Q: The target is the manganese transport regulator: MLSPSLEDYLEEVYRLSRNKKEIRVKDIADCLGVSMPSVVKGLKKLHDLEYIVYRPYEKIYMLEKGEKEGKFLIERNRILREFVRIIGSDCDVKQEAEAMEHYFTISTIKCIEKLVQFFKDNDDLYEKFKNYKIHSSLENIKRR

The starting minibinder is: SEELERELRRAQRESRRYQARFARRARRIAREKGVSGEEGEEIVAVRMADEGVDESLIYDMRKRIKRLAFLLASQ

Backbone model:
Amino acid sequence: MLSPSLEDYLEEVYRLSRNKKEIRVKDIADCLGVSMPSVVKGLKKLHDLEYIVYRPYEKIYMLEKGEKEGKFLIERNRILREFVRIIGSDCDVKQEAEAMEHYFTISTIKCIEKLVQFFKDNDDLYEKFKNYKIHSSLENIKRR
Amino acid sequence: SEELERELRRAQRESRRYQARFARRARRIAREKGVSGEEGEEIVAVRMADEGVDESLIYDMRKRIKRLAFLLASQ
Repeated sequence: MLSPSLEDYLEEVYRLSRNKKEIRVKDIADCLGVSMPSVVKGLKKLHDLEYIVYRPYEKIYMLEKGEKEGKFLIERNRILREFVRIIGSDCDVKQEAEAMEHYFTISTIKCIEKLVQFFKDNDDLYEKFKNYKIHSSLENIKRR
Repeated sequence: SEELERELRRAQRESRRYQARFARRARRIAREKGVSGEEGEEIVAVRMADEGVDESLIYDMRKRIKRLAFLLASQ
């Protein structure tokens, strides 16, 4: 199981492989906001685990294992962004999904996808959900 | 909150010190080898990764800065 940082690296390599002719260490570092030495170390680990082929100063290639896992990571992120949107959270959707995505089991991700699809397919129930009010257990908790 | 702001400032200072060192090495290497600044950066990055510097802490520091800024903006 990949660490959160290695998942982020692999996801970005996969995303770039779909959109760019050449993947550069600097592109990954800039996109993730991390140092280039950190990216190099992460790429070496992904290479050792057989997700990619990485040699310094050479083109980076996705291996089949990396493509399968990268596709999963992209879909997981998409599902969680849809989840955050559909529950109506007032947040930066992308940042919220990124903060949580590494810590769910696939079983939970599948359940979340089902919930998202259920509301998409049932407008009347979604309207009921949006209008449903609760007394929040969080309103009297001071956190700062 | 005051604690989050202090932690963010500390993390930013550490990140800036690291970035300044990285930039200085990259410029030196680019001059010595007669290569572009971008090529110099990659050479230094590979050397630092090989030197065994704990890059997980540096990665965590940058992600921590991003998260702290997010939390402060969300209050």

A: All structures and binding effects here are computed predictions, not experimental measurements.

Q: The first variant swaps binder Glu41 to Trp in helix 2, and Tyr59 to Phe and Phe70 to His in helix 3. On the target, Glu41 pairs with Lys26 and touches Met36, Tyr59 hydrogen-bonds to Asp8 and rests against Ser5, Tyr9 and Val34, and Phe70 meets Gln95. Would this improve our hit?

A: No, a large predicted setback, with no reliable bound arrangement. Removing a charge pair and a hydrogen bond together may be too costly.

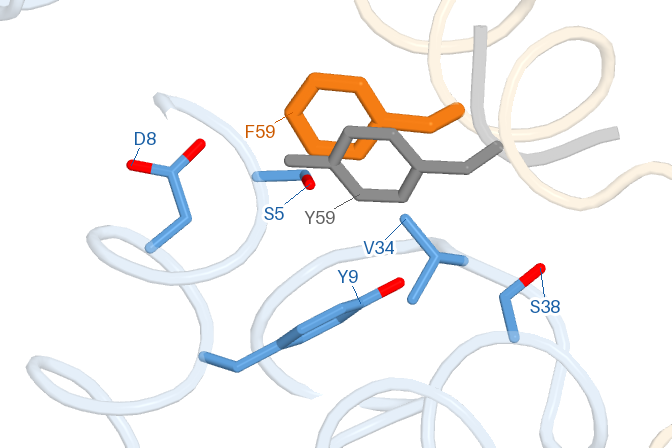
Binder Tyr59 to Phe near target Asp8 and Tyr9, with the old side chain gray, the new one orange and target residues blue. Here and below, any dashes link polar atoms that lie close in one sampled model; some don't hold up in repeat predictions, and the text doesn't count them.

Q: Does binding rise after swapping Ile43 to Leu, Met48 to Phe and Asp50 to Asn in helix 2? These contact target Tyr57, Pro37 and Lys44 respectively, the last through a salt bridge.

A: No, predicted binding falls sharply, and the binder's placement is uncertain. Asparagine cannot keep the salt bridge, and phenylalanine may crowd target Pro37.

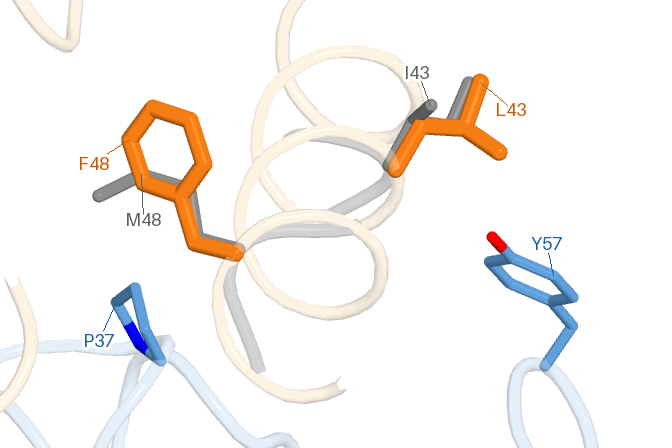
Binder Ile43 to Leu and Met48 to Phe near target Tyr57 and Pro37.

Q: In helix 3, Glu55 touches target Ser38 and Lys41, Ile58 grazes Ser35 and Ser38, and Arg62 meets Gly33 and Val34. Is a variant with Glu55 to Ile, Ile58 to Asp and Arg62 to Asn a poorer binder?

A: No, it is predicted to be better and becomes the parent sequence. Asp58 hydrogen-bonds to target Ser35 and Ser38, Ile55 adds target Pro37, and Asn62 retains a hydrogen bond to the target's Gly33 backbone. A carboxylate plausibly suits those serines better than a hydrocarbon, though the swaps share the credit.

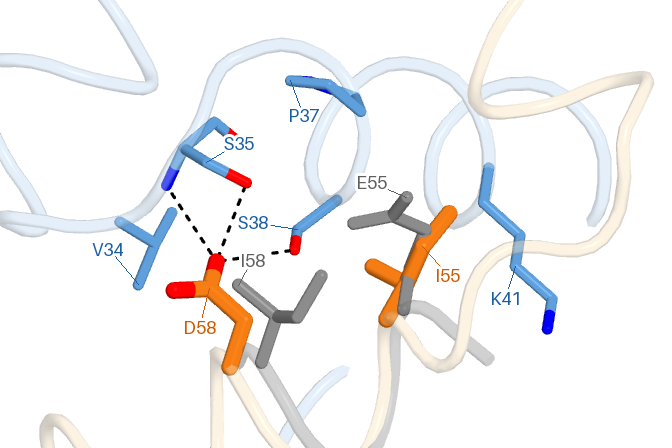
Binder Glu55 to Ile and Ile58 to Asp near target Ser35, Pro37 and Ser38.

Q: Phe22 in helix 1 lies against target Met36 and Pro37, Asp58 bonds to the target serines, and Tyr59 to target Asp8. Do Phe22 to Ser, Asp58 to Tyr and Tyr59 to His hold the target more firmly?

A: No, less firmly in the model. Ser22 loses steady contact, while Tyr58 and His59 touch the target without those hydrogen bonds. Both polar and nonpolar losses probably contribute.

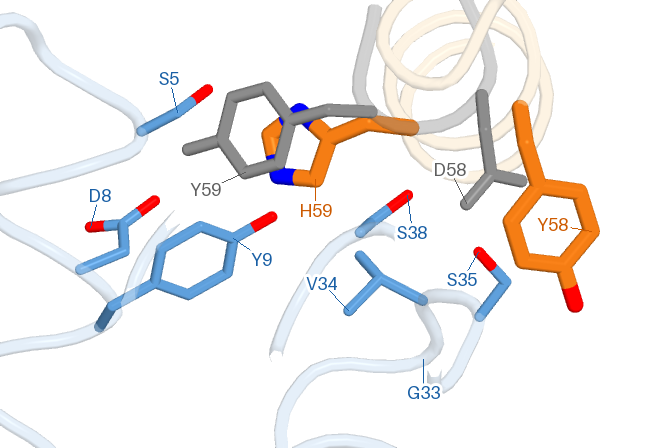
Binder Asp58 to Tyr and Tyr59 to His near target Asp8, Val34 and Ser35.

Q: Would Ile55 to Gln and Tyr59 to Phe improve on the parent sequence? Ile55 touches target Pro37, Ser38 and Lys41, and Tyr59 bonds to target Asp8.

A: No, the predicted change is lateral. Gln55 keeps the same neighbors and adds a backbone hydrogen bond with target Ser38. Phe59 still touches target Asp8 without bonding to it, so the tyrosine hydroxyl seems dispensable here.

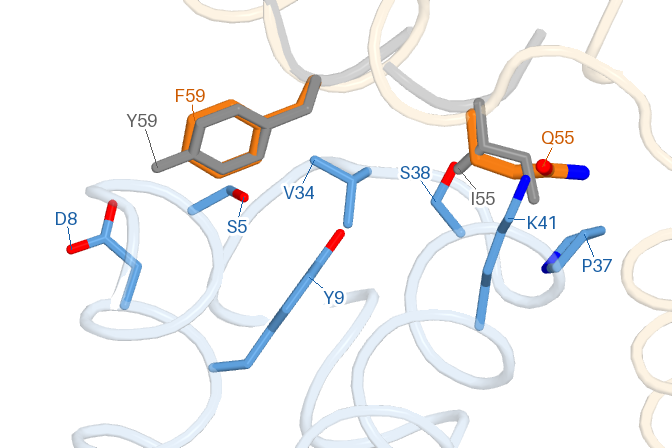
Binder Ile55 to Gln and Tyr59 to Phe near target Ser38 and Asp8.

Q: In helix 2, Ile43 touches target Tyr57, and Ala45 sits against target Met36 and Pro37. Does binding rise with Ile43 to Val and Ala45 to Gly?

A: No, it is expected to fall. Val43 keeps its contact, but Gly45 only brushes the target. Glycine probably leaves a gap and loosens the helix.

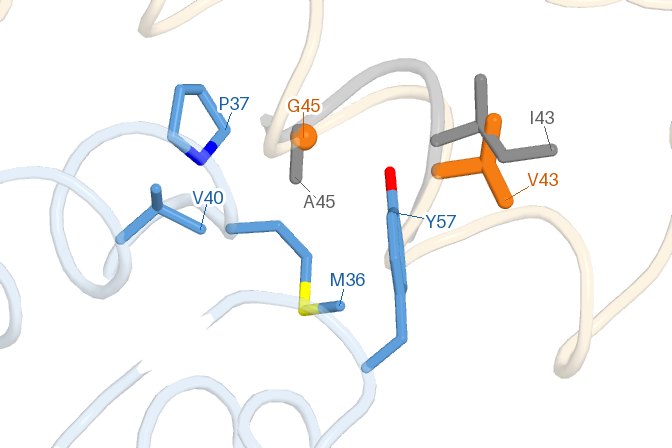
Binder Ile43 to Val and Ala45 to Gly near target Tyr57, Met36 and Pro37.

Q: Glu7 in helix 1 has no lasting target contact. In helix 2, Ala49 meets target Val40 and Lys41, and Asp50 pairs with target Lys44. Do Glu7 to Asp, Ala49 to Gln and Asp50 to Ser make a poorer binder?

A: Yes, a poorer one by prediction. Gln49 hydrogen-bonds to target Lys44, but neither Asp7 nor Ser50 engages the target. The neutral bond may not replace the salt bridge.

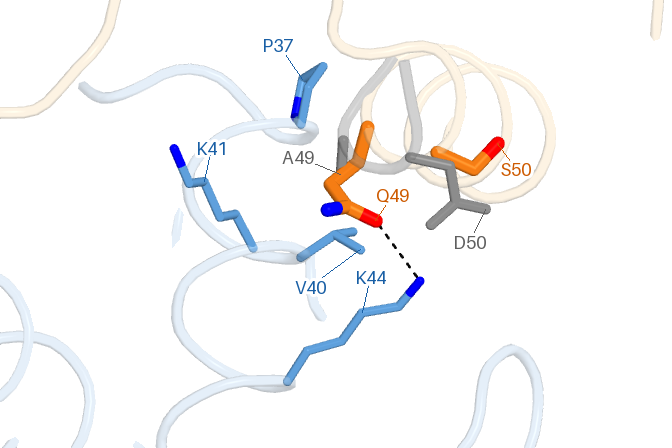
Binder Ala49 to Gln and Asp50 to Ser near target Val40 and Lys44.

Q: Tyr18 in helix 1 touches target Ser35, Ile43 meets target Tyr57, and Phe70 meets target Gln95. Is the target held more firmly with Tyr18 to Phe, Ile43 to Ala and Phe70 to Arg?

A: No, about as firmly in the model. Phe18 loses contact, Ala43 keeps it, and Arg70 adds a salt bridge with target Glu96. Binder Glu41 meanwhile loses its bridge to target Lys26, so gains and losses may cancel.

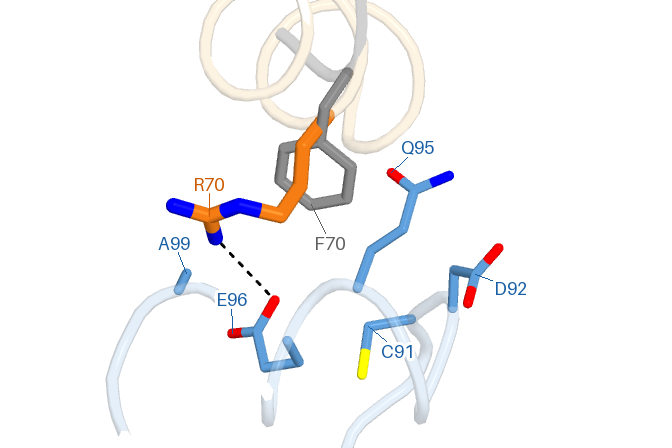
Binder Phe70 to Arg near target Gln95 and Glu96.

Q: Would Ile55 to His, Tyr59 to Asn and Lys63 to Asn improve our hit? Ile55 lies by target Pro37, Ser38 and Lys41, while Tyr59 and Lys63 both bond to target Asp8.

A: No, it is predicted to be a sideways move. His55 touches target Pro37 and makes a backbone hydrogen bond with Ser38, while both asparagines largely disengage. The contacts do not explain why this costs so little.

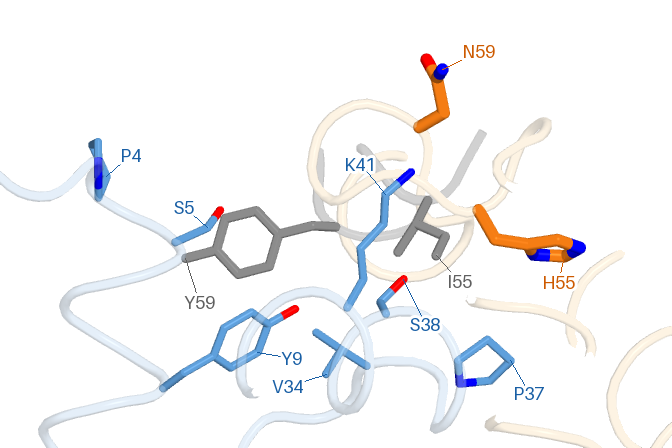
Binder Ile55 to His and Tyr59 to Asn near target Pro37, Ser38 and Tyr9.

Q: Does binding rise after Glu41 to Ile, Ala45 to Pro and Val46 to Asn? These helix 2 residues cover target Lys26, Met36, Pro37, Val40, Pro56 and Tyr57.

A: No, computed binding drops steeply, and no dependable complex emerges. Proline likely disrupts the helix, and asparagine is a poor match for this largely nonpolar patch.

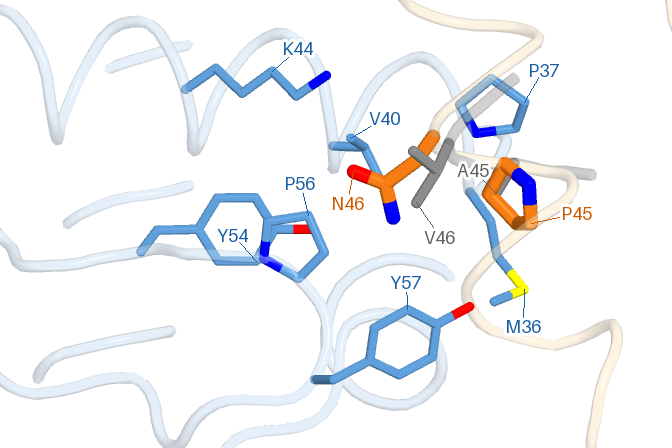
Binder Ala45 to Pro and Val46 to Asn near target Met36, Pro37 and Val40.

Q: Ser15 in helix 1 makes no steady contact, and Glu42 in helix 2 touches target Tyr57 and bonds to its backbone. Do Ser15 to Tyr and Glu42 to Met give a poorer binder?

A: No, a better predicted binder, and it is carried forward. Met42 reaches target Val25, Met36 and Tyr57, and Tyr15 hydrogen-bonds to the target's Gly33 backbone. A flexible, nonpolar chain likely suits that greasy patch better than a charge.

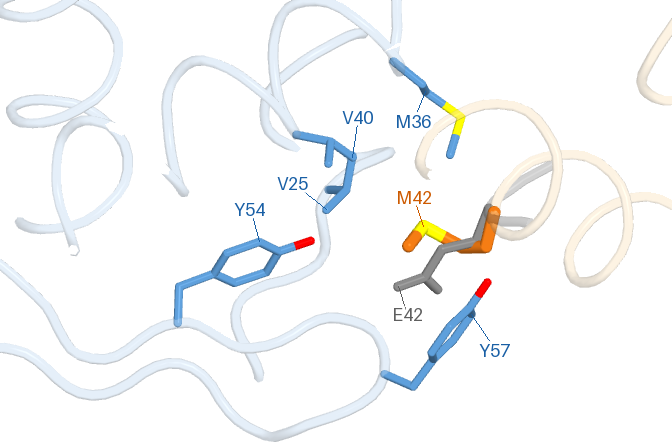
Binder Glu42 to Met near target Val25, Met36 and Tyr57.

Q: Gln19 in helix 1 skims target Val34 and Ser35, and Ser56 in helix 3 has no stable partner. Do Gln19 to Phe and Ser56 to Asp hold the target more firmly?

A: Yes, more firmly by prediction, making this the parent sequence. Phe19 settles against target Ser35, and Asp56 hydrogen-bonds to target Ser5. These additions may outweigh binder Phe22 losing target Met36 and Pro37.

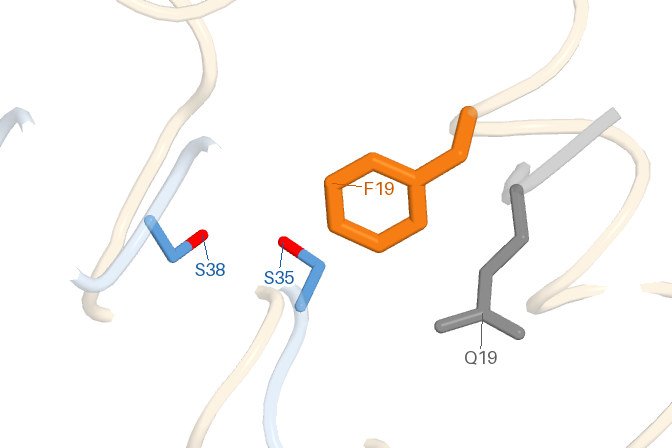
Binder Gln19 to Phe near target Ser35 and Ser38, with the old binder overlaid on the new pose.

Q: Would Ala11 to Leu in helix 1, with Ala69 to Arg and Phe70 to Leu in helix 3, improve our hit? Neither alanine steadily touches the target, while Phe70 meets target Asp92 and Gln95.

A: Yes, a predicted improvement, and all three swaps are kept. Leu11 and Arg69 stay off the interface, Leu70 retains target Gln95, and binder Lys63 gains a salt bridge with target Asp8. The swapped residues' contacts offer no clear explanation.

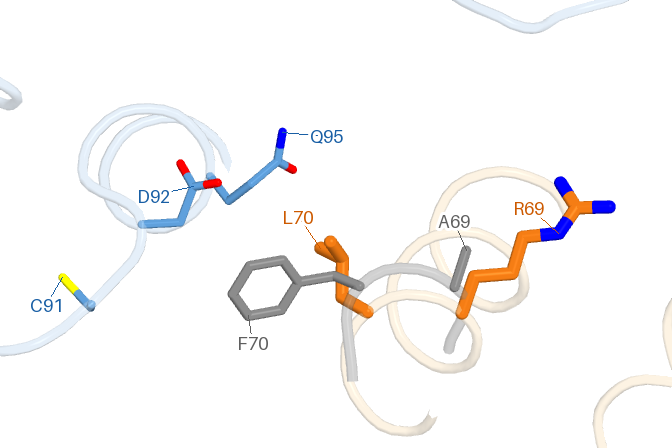
Binder Ala69 to Arg and Phe70 to Leu near target Asp92 and Gln95.

Q: Ala49 meets target Val40 and Lys41. Tyr59 now lies by target Pro4 and Ser5 and hydrogen-bonds to Asp8 and His102. Does binding rise with Ala49 to Leu and Tyr59 to Leu?

A: No, modelled binding falls a long way. Leu49 keeps the same neighbors, while Leu59 touches target Ser5, Tyr9 and Val34 without hydrogen bonds. Earlier variants tolerate losing Tyr59, so crowding at binder position 49 or the lost bond to target His102 may matter.

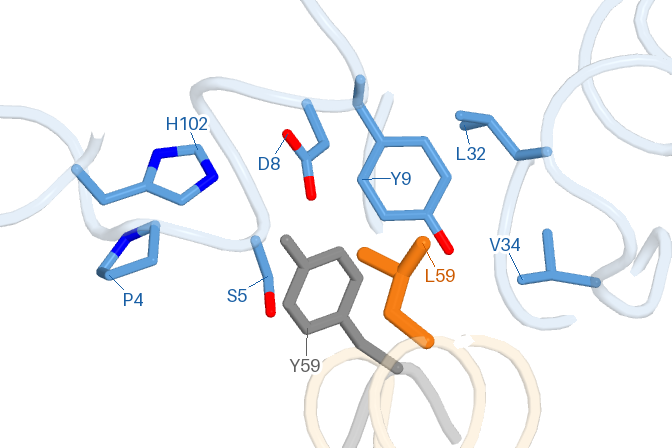
Binder Tyr59 to Leu near target Ser5, Asp8 and His102.

Q: Met42 contacts target Val25, Met36 and Tyr57, Val46 contacts target Val40, Pro56 and Tyr57, and Lys63 pairs with target Asp8 and Glu98. Do Met42 to Phe, Val46 to Ala and Lys63 to Arg make a poorer binder?

A: Yes, poorer in the prediction. Arg63 keeps the bridge to target Asp8, but Phe42 and Ala46 make only glancing contact. The ring may be too rigid for this patch and the alanine too short.

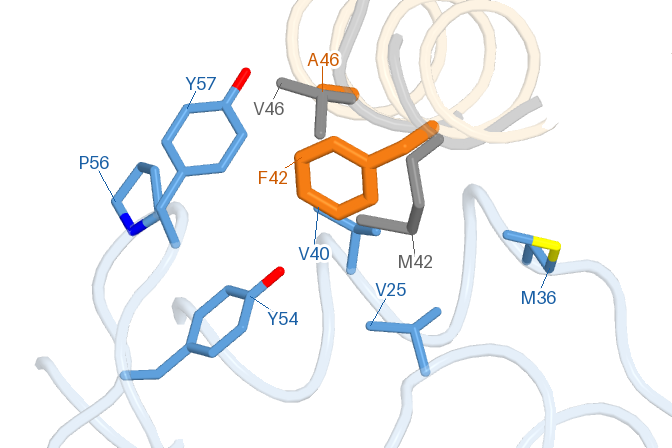
Binder Met42 to Phe and Val46 to Ala near target Val25, Val40 and Tyr57.

Q: Ala45 rests on target Met36 and Pro37, and Ile55 now touches target Leu6, Ser38, Lys41 and Lys45. Do Ala45 to Val and Ile55 to Tyr hold the target more firmly?

A: No, the expected hold is about the same. Val45 keeps its partners, and Tyr55 reaches target Tyr9 and Gly42. Binder Met42 and Val46 lose some packing, which may offset that reach.

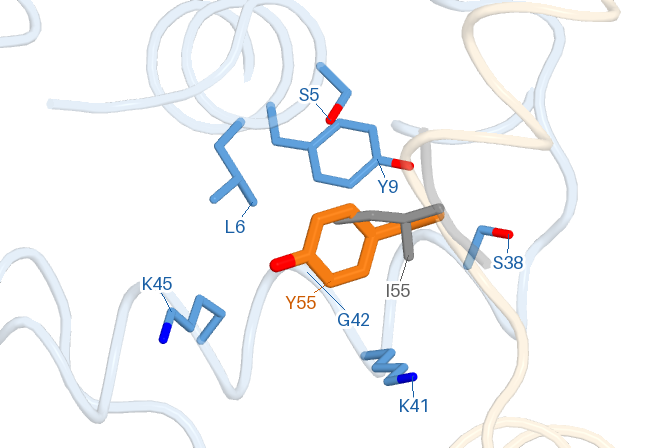
Binder Ile55 to Tyr near target Leu6, Tyr9 and Lys41.

Q: In helix 3, Asp58 bonds to target Ser35 and Ser38, Tyr59 bonds to target Asp8 and His102, and Lys66 grazes target Gln95 and Glu98. Would Asp58 to Asn, Tyr59 to His and Lys66 to Thr improve our hit?

A: No, a major predicted setback. Asn58 loses the bond to the target's Ser35 side chain, His59 keeps target Asp8 but loses His102, and Thr66 touches target Gln95. A weakened hydrogen-bond network is a plausible cause.

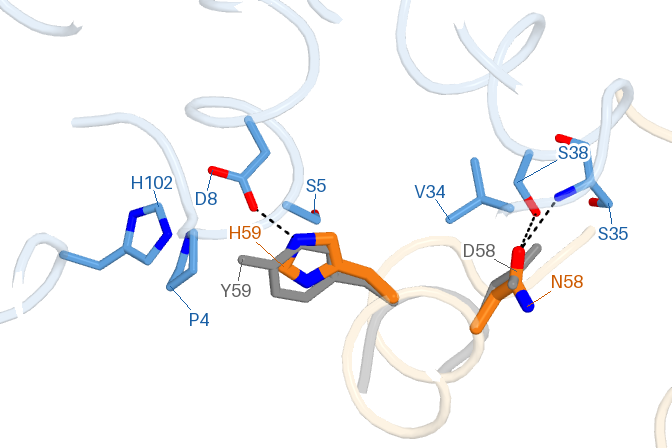
Binder Asp58 to Asn and Tyr59 to His near target Ser35, Ser38, Asp8 and His102.

Q: Which design comes out best overall?

A: The parent sequence that combines Ala11 to Leu, Ser15 to Tyr, Gln19 to Phe, Glu42 to Met, Glu55 to Ile, Ser56 to Asp, Ile58 to Asp, Arg62 to Asn, Ala69 to Arg and Phe70 to Leu. It is predicted to bind far better than the start, with a confidently modelled interface.

Its sequence is: SEELERELRRLQREYRRYFARFARRARRIAREKGVSGEEGEMIVAVRMADEGVDIDLDYDMNKRIKRLRLLLASQ

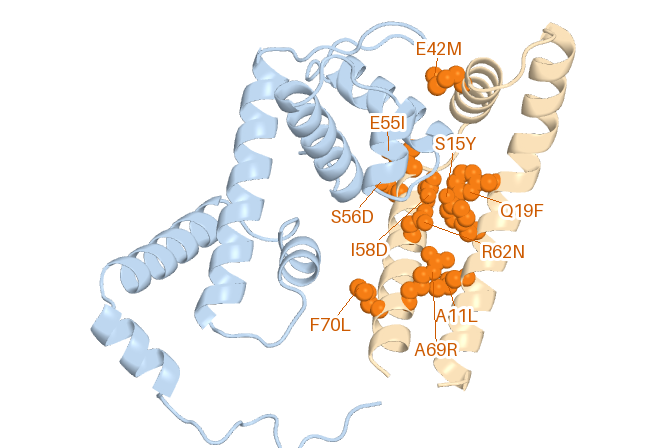
The final complex, with the target pale blue, the binder pale orange and side chains that differ from the start as orange spheres.

Q: What does this target want from a binder?

A: The predictions favor an intact helix 2 laid across target Val25, Met36, Pro37, Val40 and Tyr57. That means flexible, nonpolar Met42, branched Val46, and compact side chains at binder positions 45 and 49. Around this patch, they favor binder Glu38 and Asp50 paired with target Arg24 and Lys44.

On helix 3, they favor Asp58 against target Ser35 and Ser38, and Asp56 near target Ser5. Binder Tyr59 and Lys63 engage target Asp8, although one earlier variant loses both at little cost. Binder position 55 accepts varied side chains.

Since every variant combines swaps, individual blame is uncertain. Still, the predictions discourage glycine or proline at binder position 45, a shorter or polar residue at 46, extra bulk at 49, and removing the negative charge at 41, 50 or 58.